# Side-chain replacements in a minibinder against deoxyuridine 5'-triphosphate nucleotidohydrolase

The target was deoxyuridine 5'-triphosphate nucleotidohydrolase from *Cereibacter sphaeroides*.

Target sequence: MRPVVRVIREDWADAALPLPSYETAGAAGADLRANLPPESRAEGLVLAPLGRVLVPTGLRIEIPEGFEVQIRPRSGLALKHGISLPNSPGTIDSDYRGPLGVILVNLGAEPFRVAHGDRIAQMVVAPVVQAGFELVEGLGATARGAGGFGSTGTA

Starting binder sequence: GEAEDDYNPYEEGLERMKTPEQLEAYKKALKSEVKNLKFFAREYKKDAEKYKKKGPGYKAQAERAEDDQKSDEKAIAKREKVIKKIEAQ

Folding the sequences together gives this model.
């Protein structure tokens, strides 16, 4: 069962940039690219150290009910440049119709440039379930033991 | 508001700038971010008007767009305050 995410481009978006796509048959996430405002395309978008910015993708999406979209970092940006997504994984609910953007934070000491068309994140389409919550007085034992903490670390 | 409403992380970032070259690069990055925020503030305003025209079934979307516009305006102001401090040096 393969969900279909409906996509539109913003009026201002560069239509020459490809839609999100999976790089390989086994990829969990589709690449998201920066689609910068027209006035920013030549110079890019520069993030100050500790700067936080919403990087536009030029897209809006419609996610089918029962699914969410998670916005996850690309490991190369984090390791090489100290770029993170402060709300990772960024959850997009199925009823959201606003602009699709990627929040980036620059944890590095140097300014970081996002070029127009750069792959800045990946989007993962995932099924969702809503839980019920039951208040109890004690919890069951597990094979990991009653302590929980310290046996496997924080997971 | 509360003291937390006055917090400006870009003033903290400014304190980390030790050379004239770092200050200039910081200012340029802040101006780039402001340019981006101003673009989206205008786009959110357009969205709010579009949703208002679609009628009362879109009231929540219009209000969210207005809130996003206001959030960007606050984010602009925080950055512009620091830009002005750098330019006064």
């Amino acid at each position: 069962m393969r969900p279909v995410v409906r996509v539109i481009r913003e009026d201002w978006a560069d239509a020459a940039l490809p839609l999100p796509s999976y790089e390989t048959a086994g990829a969990a996430g589709a690449d998201l690219r920066a689609n910068l405002p027209p006035e920013s395309r030549a110079e890019g978008l520069v993030l100050a150290p500790l700067g936080r910015v919403l990087v536009p993708t030029g897209l809006r999406i419609e996610i089918p009910e029962g699914f969410e979209v998670q916005i996850r970092p690309r490991s190369g940006l984090a390791l090489k440049h100290g770029i993170s997504l402060p709300n990772s994984p960024g959850t997009i609910d199925s009823d959201y119709r606003g602009p699709l953007g990627v929040i980036l934070v620059n944890l590095g000491a140097e300014p970081f440039r996002v070029a127009h068309g750069d792959r800045i994140a990946q989007m993962v389409v995932a099924p969702v379930v809503q839980a019920g919550f039951e208040l109890v007085e004690g919890l069951g034992a597990t094979a990991r033991g009653a302590g929980g903490f310290g046996s496997t670390g924080t997971a | 508001g509360e003291a937390e409403d006055d917090y400006n992380p870009y003033e903290e970032g400014l304190e980390r700038m030790k050379t004239p070259e770092q200050l200039e690069a910081y200012k340029k990055a802040l101006k780039s971010e402001v340019k981006n925020l101003k673009f989206f503030a205008r786009e959110y305003k357009k969205d709010a008007e579009k949703y208002k025209k679609k009628g009362p079934g879109y009231k929540a979307q219009a209000e969210r767009a207005e809130d996003d516009q206001k959030s960007d305006e606050k984010a602009i102001a925080k950055r512009e305050k620091v830009i002005k401090k750098i330019e006064a040096q």

All structures and binding effects described here were inferred by computation, and none was measured.

## Variant 1: K35H/F40W

The predicted effect of K35H/F40W, in binder helix 2, was strongly positive. F40 had rested against target W12 and P56, whereas W40 lay against target L54, P56 and P99 and hydrogen-bonded to the L54 backbone. H35 stayed beside target E39 but lost lysine's backbone hydrogen bond. The larger indole and its NH donor plausibly suited this strand, although neither replacement was tested alone. This variant became the parent sequence, the basis for further replacements.

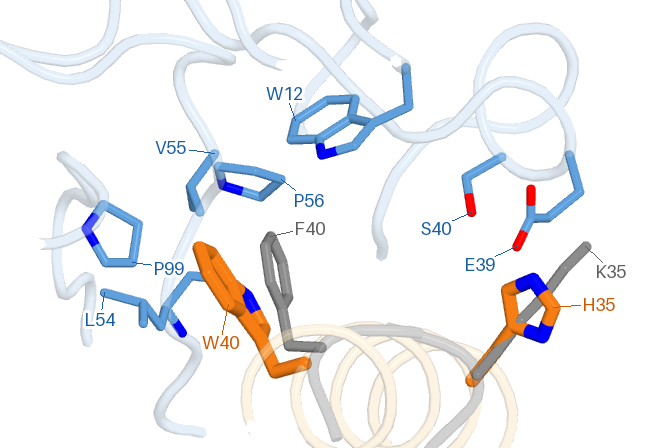
Binder replacements F40W and K35H, with old side chains gray, new ones orange and target residues, including E39, L54, P56 and P99, blue. Throughout, dashed lines are the polar contacts of just the one model drawn; the text counts only contacts that most of the models share.

## Variant 2: R16Y/D47Y

R16Y/D47Y had a negative predicted effect and was discarded. In helix 2, Y47 exchanged aspartate's salt bridge with target R60 for a hydrogen bond to target E10 and contact with target P99. In helix 1, Y16 lost arginine's marginal contact with target L50. The new interactions may not have compensated for the missing charge pair.

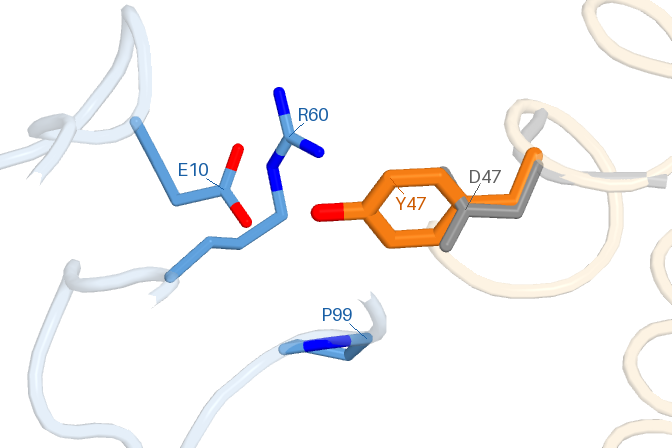
Binder replacement D47Y with target E10, R60 and P99.

## Variant 3: H35K/N36F

For H35K/N36F, in helix 2, the predicted effect was neutral. F36 spread across target L36, P37, S40, G44, L45 and P56 but gave up asparagine's hydrogen bond to the target L54 backbone. K35 regained its backbone bond to target E39. Broader packing may simply have offset the lost polar bond. The parent sequence was retained.

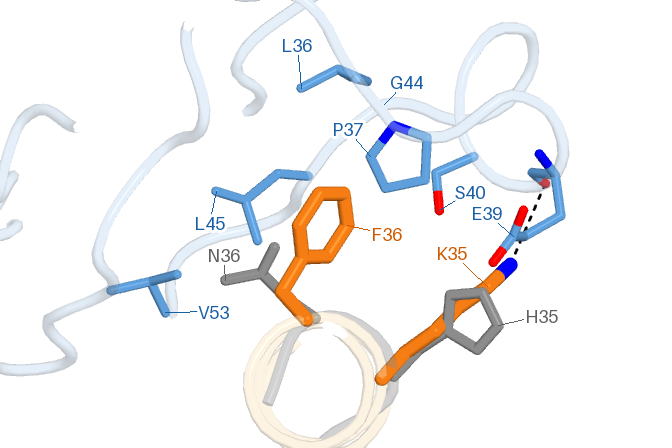
Binder replacements N36F and H35K with target P37, E39, S40 and L45.

## Variant 4: H35K/F39W

H35K/F39W, also in helix 2, gave a positive predicted effect and became the parent sequence. W39 met the same target residues as phenylalanine (W12, P37 and P56), while the restored K35 hydrogen-bonded to the target E39 backbone. A larger ring may have filled this nonpolar patch better, but its contribution was not separated from lysine's.

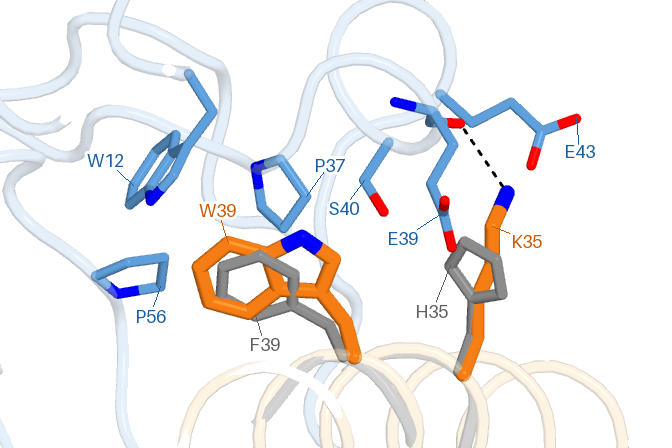
Binder replacements F39W and H35K with target W12, P37, E39 and P56.

## Variant 5: Y44F/K50E

The helix 2 pair Y44F/K50E was predicted to be neutral and was not kept. F44 settled against target L54, which tyrosine had only grazed. E50 removed a positive charge near target R60 without forming a stable salt bridge. Elsewhere, binder K28 approached the like-charged target R113 and binder R16 left target L50, possibly cancelling any benefit.

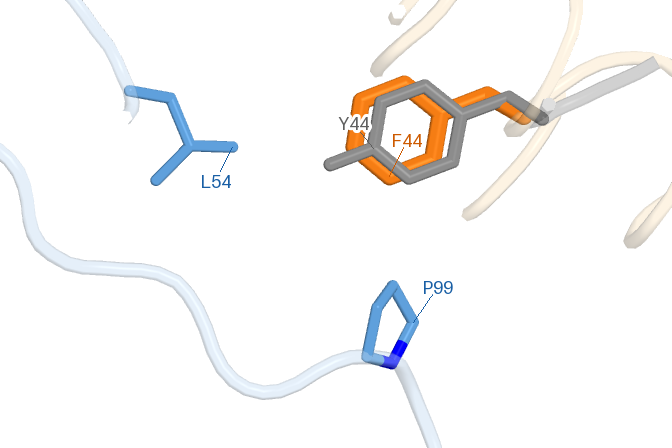
Binder replacement Y44F with target L54 and P99.

## Variant 6: Q22K/Q61N

Q22K/Q61N had no appreciable predicted effect, and the parent sequence stood. Neither glutamine had engaged the target consistently. K22, in helix 2, only brushed target E110, and N61, in helix 3, found no lasting partner, consistent with the unchanged result.

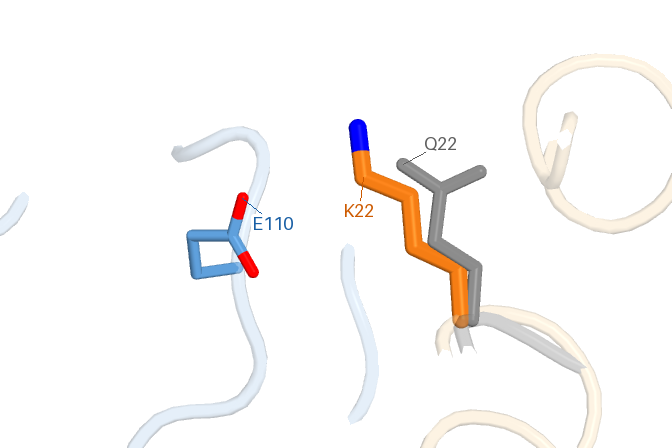
Binder replacement Q22K with target E110.

## Variant 7: R16Y/M17F

With R16Y/M17F, the predicted effect was negative, and the variant was dropped. F17, in a binder loop, contacted target P49 more fully than methionine had, but Y16 lost target L50. Binder Y10 and Y26 also lost their packing against target G51 and P49, respectively. Both variants containing R16Y fared worse, suggesting that tyrosine fitted poorly beside this target turn, though it was never tested alone.

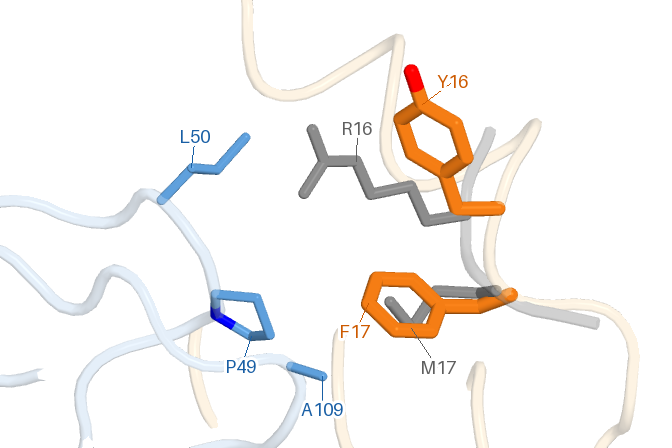
Binder replacements M17F and R16Y with target P49, L50 and A109.

## Variant 8: E33H/D47Q

The predicted effect of E33H/D47Q, in helix 2, was neutral. H33 kept glutamate's hydrogen bond to the target A48 backbone and added one to that of V46. Q47 lost the salt bridge with target R60 and only skimmed target P99. Gain and loss may have balanced, and neither replacement was carried forward.

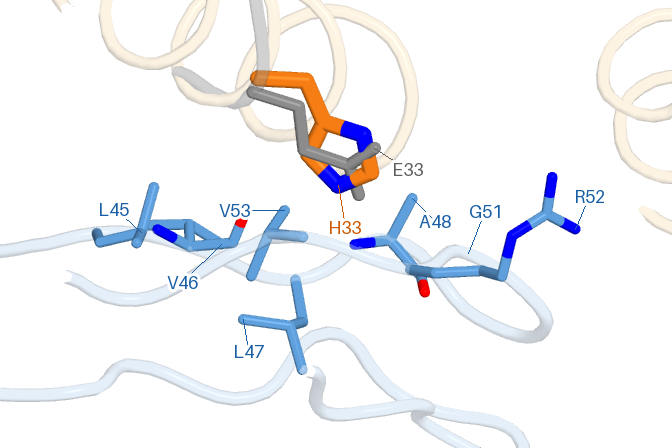
Binder replacement E33H with target V46, A48, G51 and V53.

## Variant 9: Y51F/Q61N/S71A

Y51F/Q61N/S71A produced a positive predicted effect and was adopted as the parent sequence. F51, in helix 2, lay against target R97, which tyrosine had scarcely reached. In helix 3, N61 hydrogen-bonded to the backbone of target D95 and R97, binder R64 gained contact with target Y96, and position 71 remained outside the interface. Because Q61N had formed no such bonds in variant 6, its engagement of this target loop probably depended on the accompanying replacements.

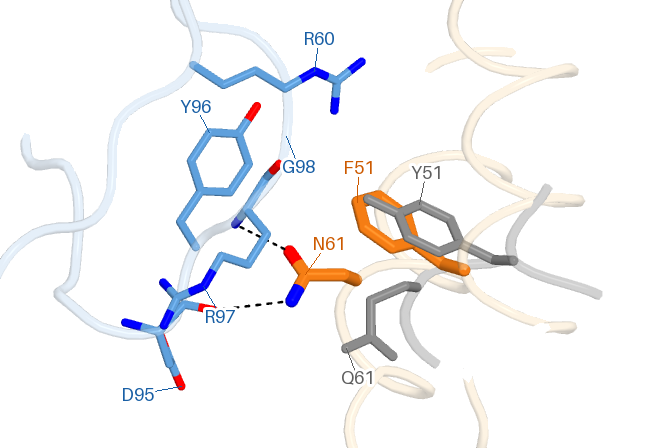
Binder replacements Q61N and Y51F with target D95, Y96 and R97.

## Variant 10: W40M/P56G

W40M/P56G had a strongly negative predicted effect and was rejected. M40 still touched target L54 but lost the backbone hydrogen bond and the contacts with target P56 and P99. The salt bridge between binder R42 and target E39 also disappeared. Binder loop position 56 had no stable target partner before or after. Losing the indole was a likely cause, although glycine may also have loosened the binder.

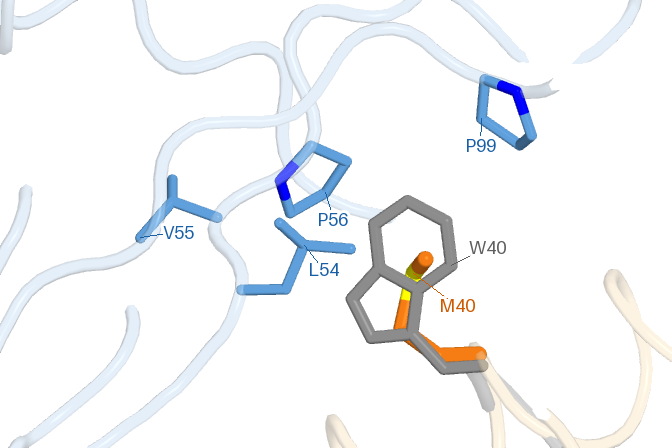
Binder replacement W40M with target L54, V55, P56 and P99.

## Variant 11: E43R/Y58W/E63D

E43R/Y58W/E63D was neutral in predicted effect, leaving the parent sequence in place. R43, in helix 2, formed a salt bridge with target D11 and leaned on target W12, which glutamate had only grazed. Binder loop residue W58 made firmer contact with target R97, while position 63, in helix 3, stayed unengaged. Binder R16 lost target L50, but the contacts did not clearly explain the lack of gain.

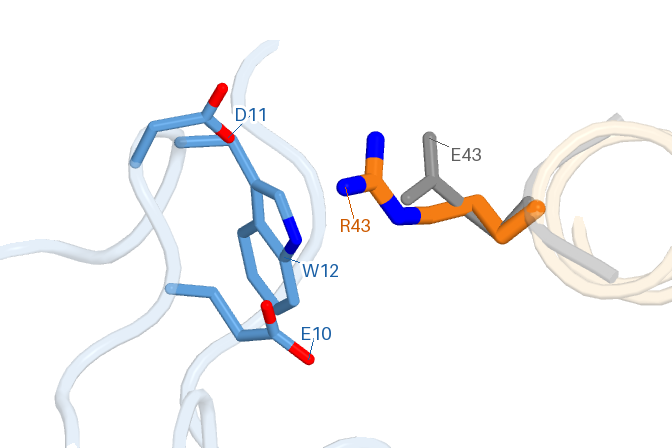
Binder replacement E43R with target E10, D11 and W12.

## Variant 12: L37D/Y58W

The prediction for L37D/Y58W was essentially unchanged, and the variant was set aside. W58 again met target R97 more closely than tyrosine had, and position 37, in helix 2, made no persistent target contact in either form. Binder Y10 and E12 lost their contacts along target L50 to R52, perhaps offsetting the added packing.

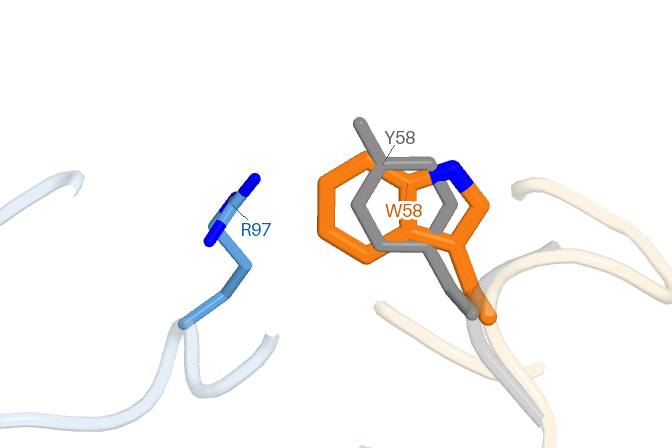
Binder replacement Y58W with target R97.

## Variant 13: A29P/R64A

A strongly negative predicted effect followed A29P/R64A, which was not retained. A29 had fitted against target V46 and A48, but P29 kept only A48, and A64 lost arginine's contact with target Y96. Binder Y10 and E12 also disengaged. Proline lacks a backbone NH and may have distorted helix 2, though either replacement could have contributed.

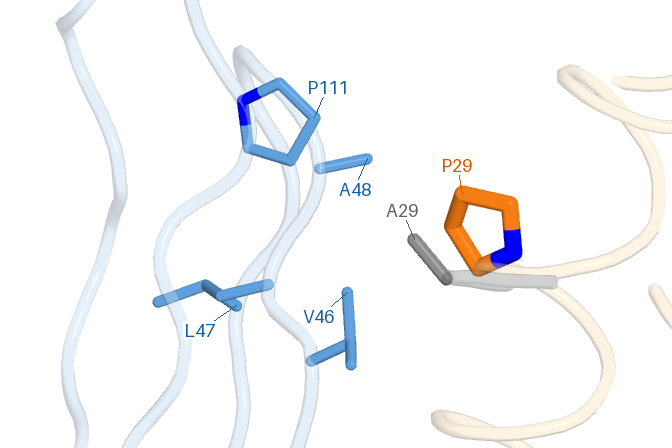
Binder replacement A29P with target V46, A48 and P111.

## Variant 14: A25E/W40M/F51Y

For A25E/W40M/F51Y, all in helix 2, the predicted effect was strongly negative, and the parent sequence was kept. The binder could not be placed reliably on the target, so no new contacts could be assigned. Previously, A25 had lightly touched target P111, W40 had covered target L54, P56 and P99, and F51 had met target R97. Both variants containing W40M declined sharply, which implicated that replacement without isolating it.

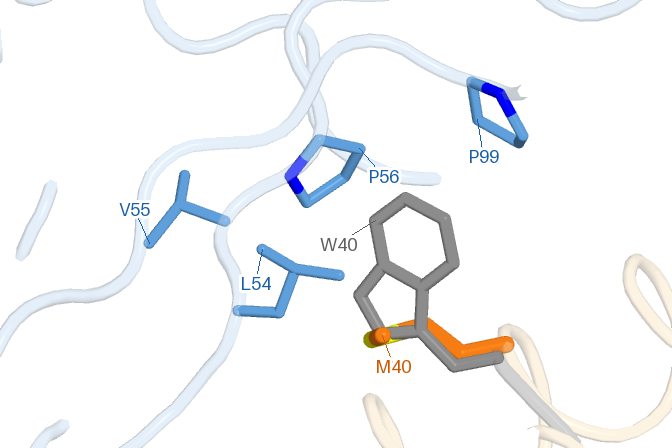
Binder replacement W40M with target L54, V55, P56 and P99.

## Final sequence and interface preferences

Variant 9 was the best design overall, with a strongly positive predicted effect relative to the start. Its net replacements were F39W/F40W/Y51F/Q61N/S71A.

Final binder sequence: GEAEDDYNPYEEGLERMKTPEQLEAYKKALKSEVKNLKWWAREYKKDAEKFKKKGPGYKANAERAEDDQKADEKAIAKREKVIKKIEAQ

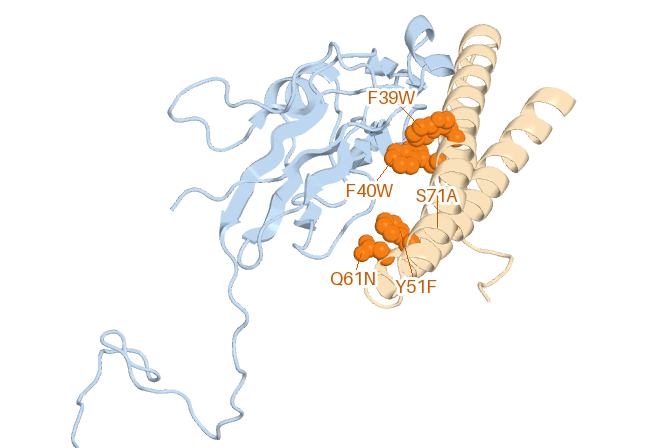
The final complex, with the target pale blue, the binder pale orange and side chains differing from the start as orange spheres.

Binder helix 2 carried most of the confidently modelled interface. The predictions favored designs with tryptophan at binder positions 39 and 40, the first against target W12, P37 and P56 and the second against target L54, P56 and P99. The best design also had a small alanine at 29, facing target V46 and A48, and phenylalanine at 51, facing target R97.

Around this nonpolar center, the favored design used polar side chains to hydrogen-bond to the target backbone: binder S32, E33, K35 and N36 to target V46, A48, E39 and L54, respectively, binder Y10 and R79 to target R52, and binder N61 to target D95 and R97. Binder R42 and D47 complemented the charges of target E39 and R60.

The predictions disfavored variants containing W40M, R16Y or A29P/R64A, although all replacements were assessed in combination. Extra contacts often brought no benefit, and the predictions favored adding them while preserving the existing aromatic packing, backbone hydrogen bonds and salt bridges.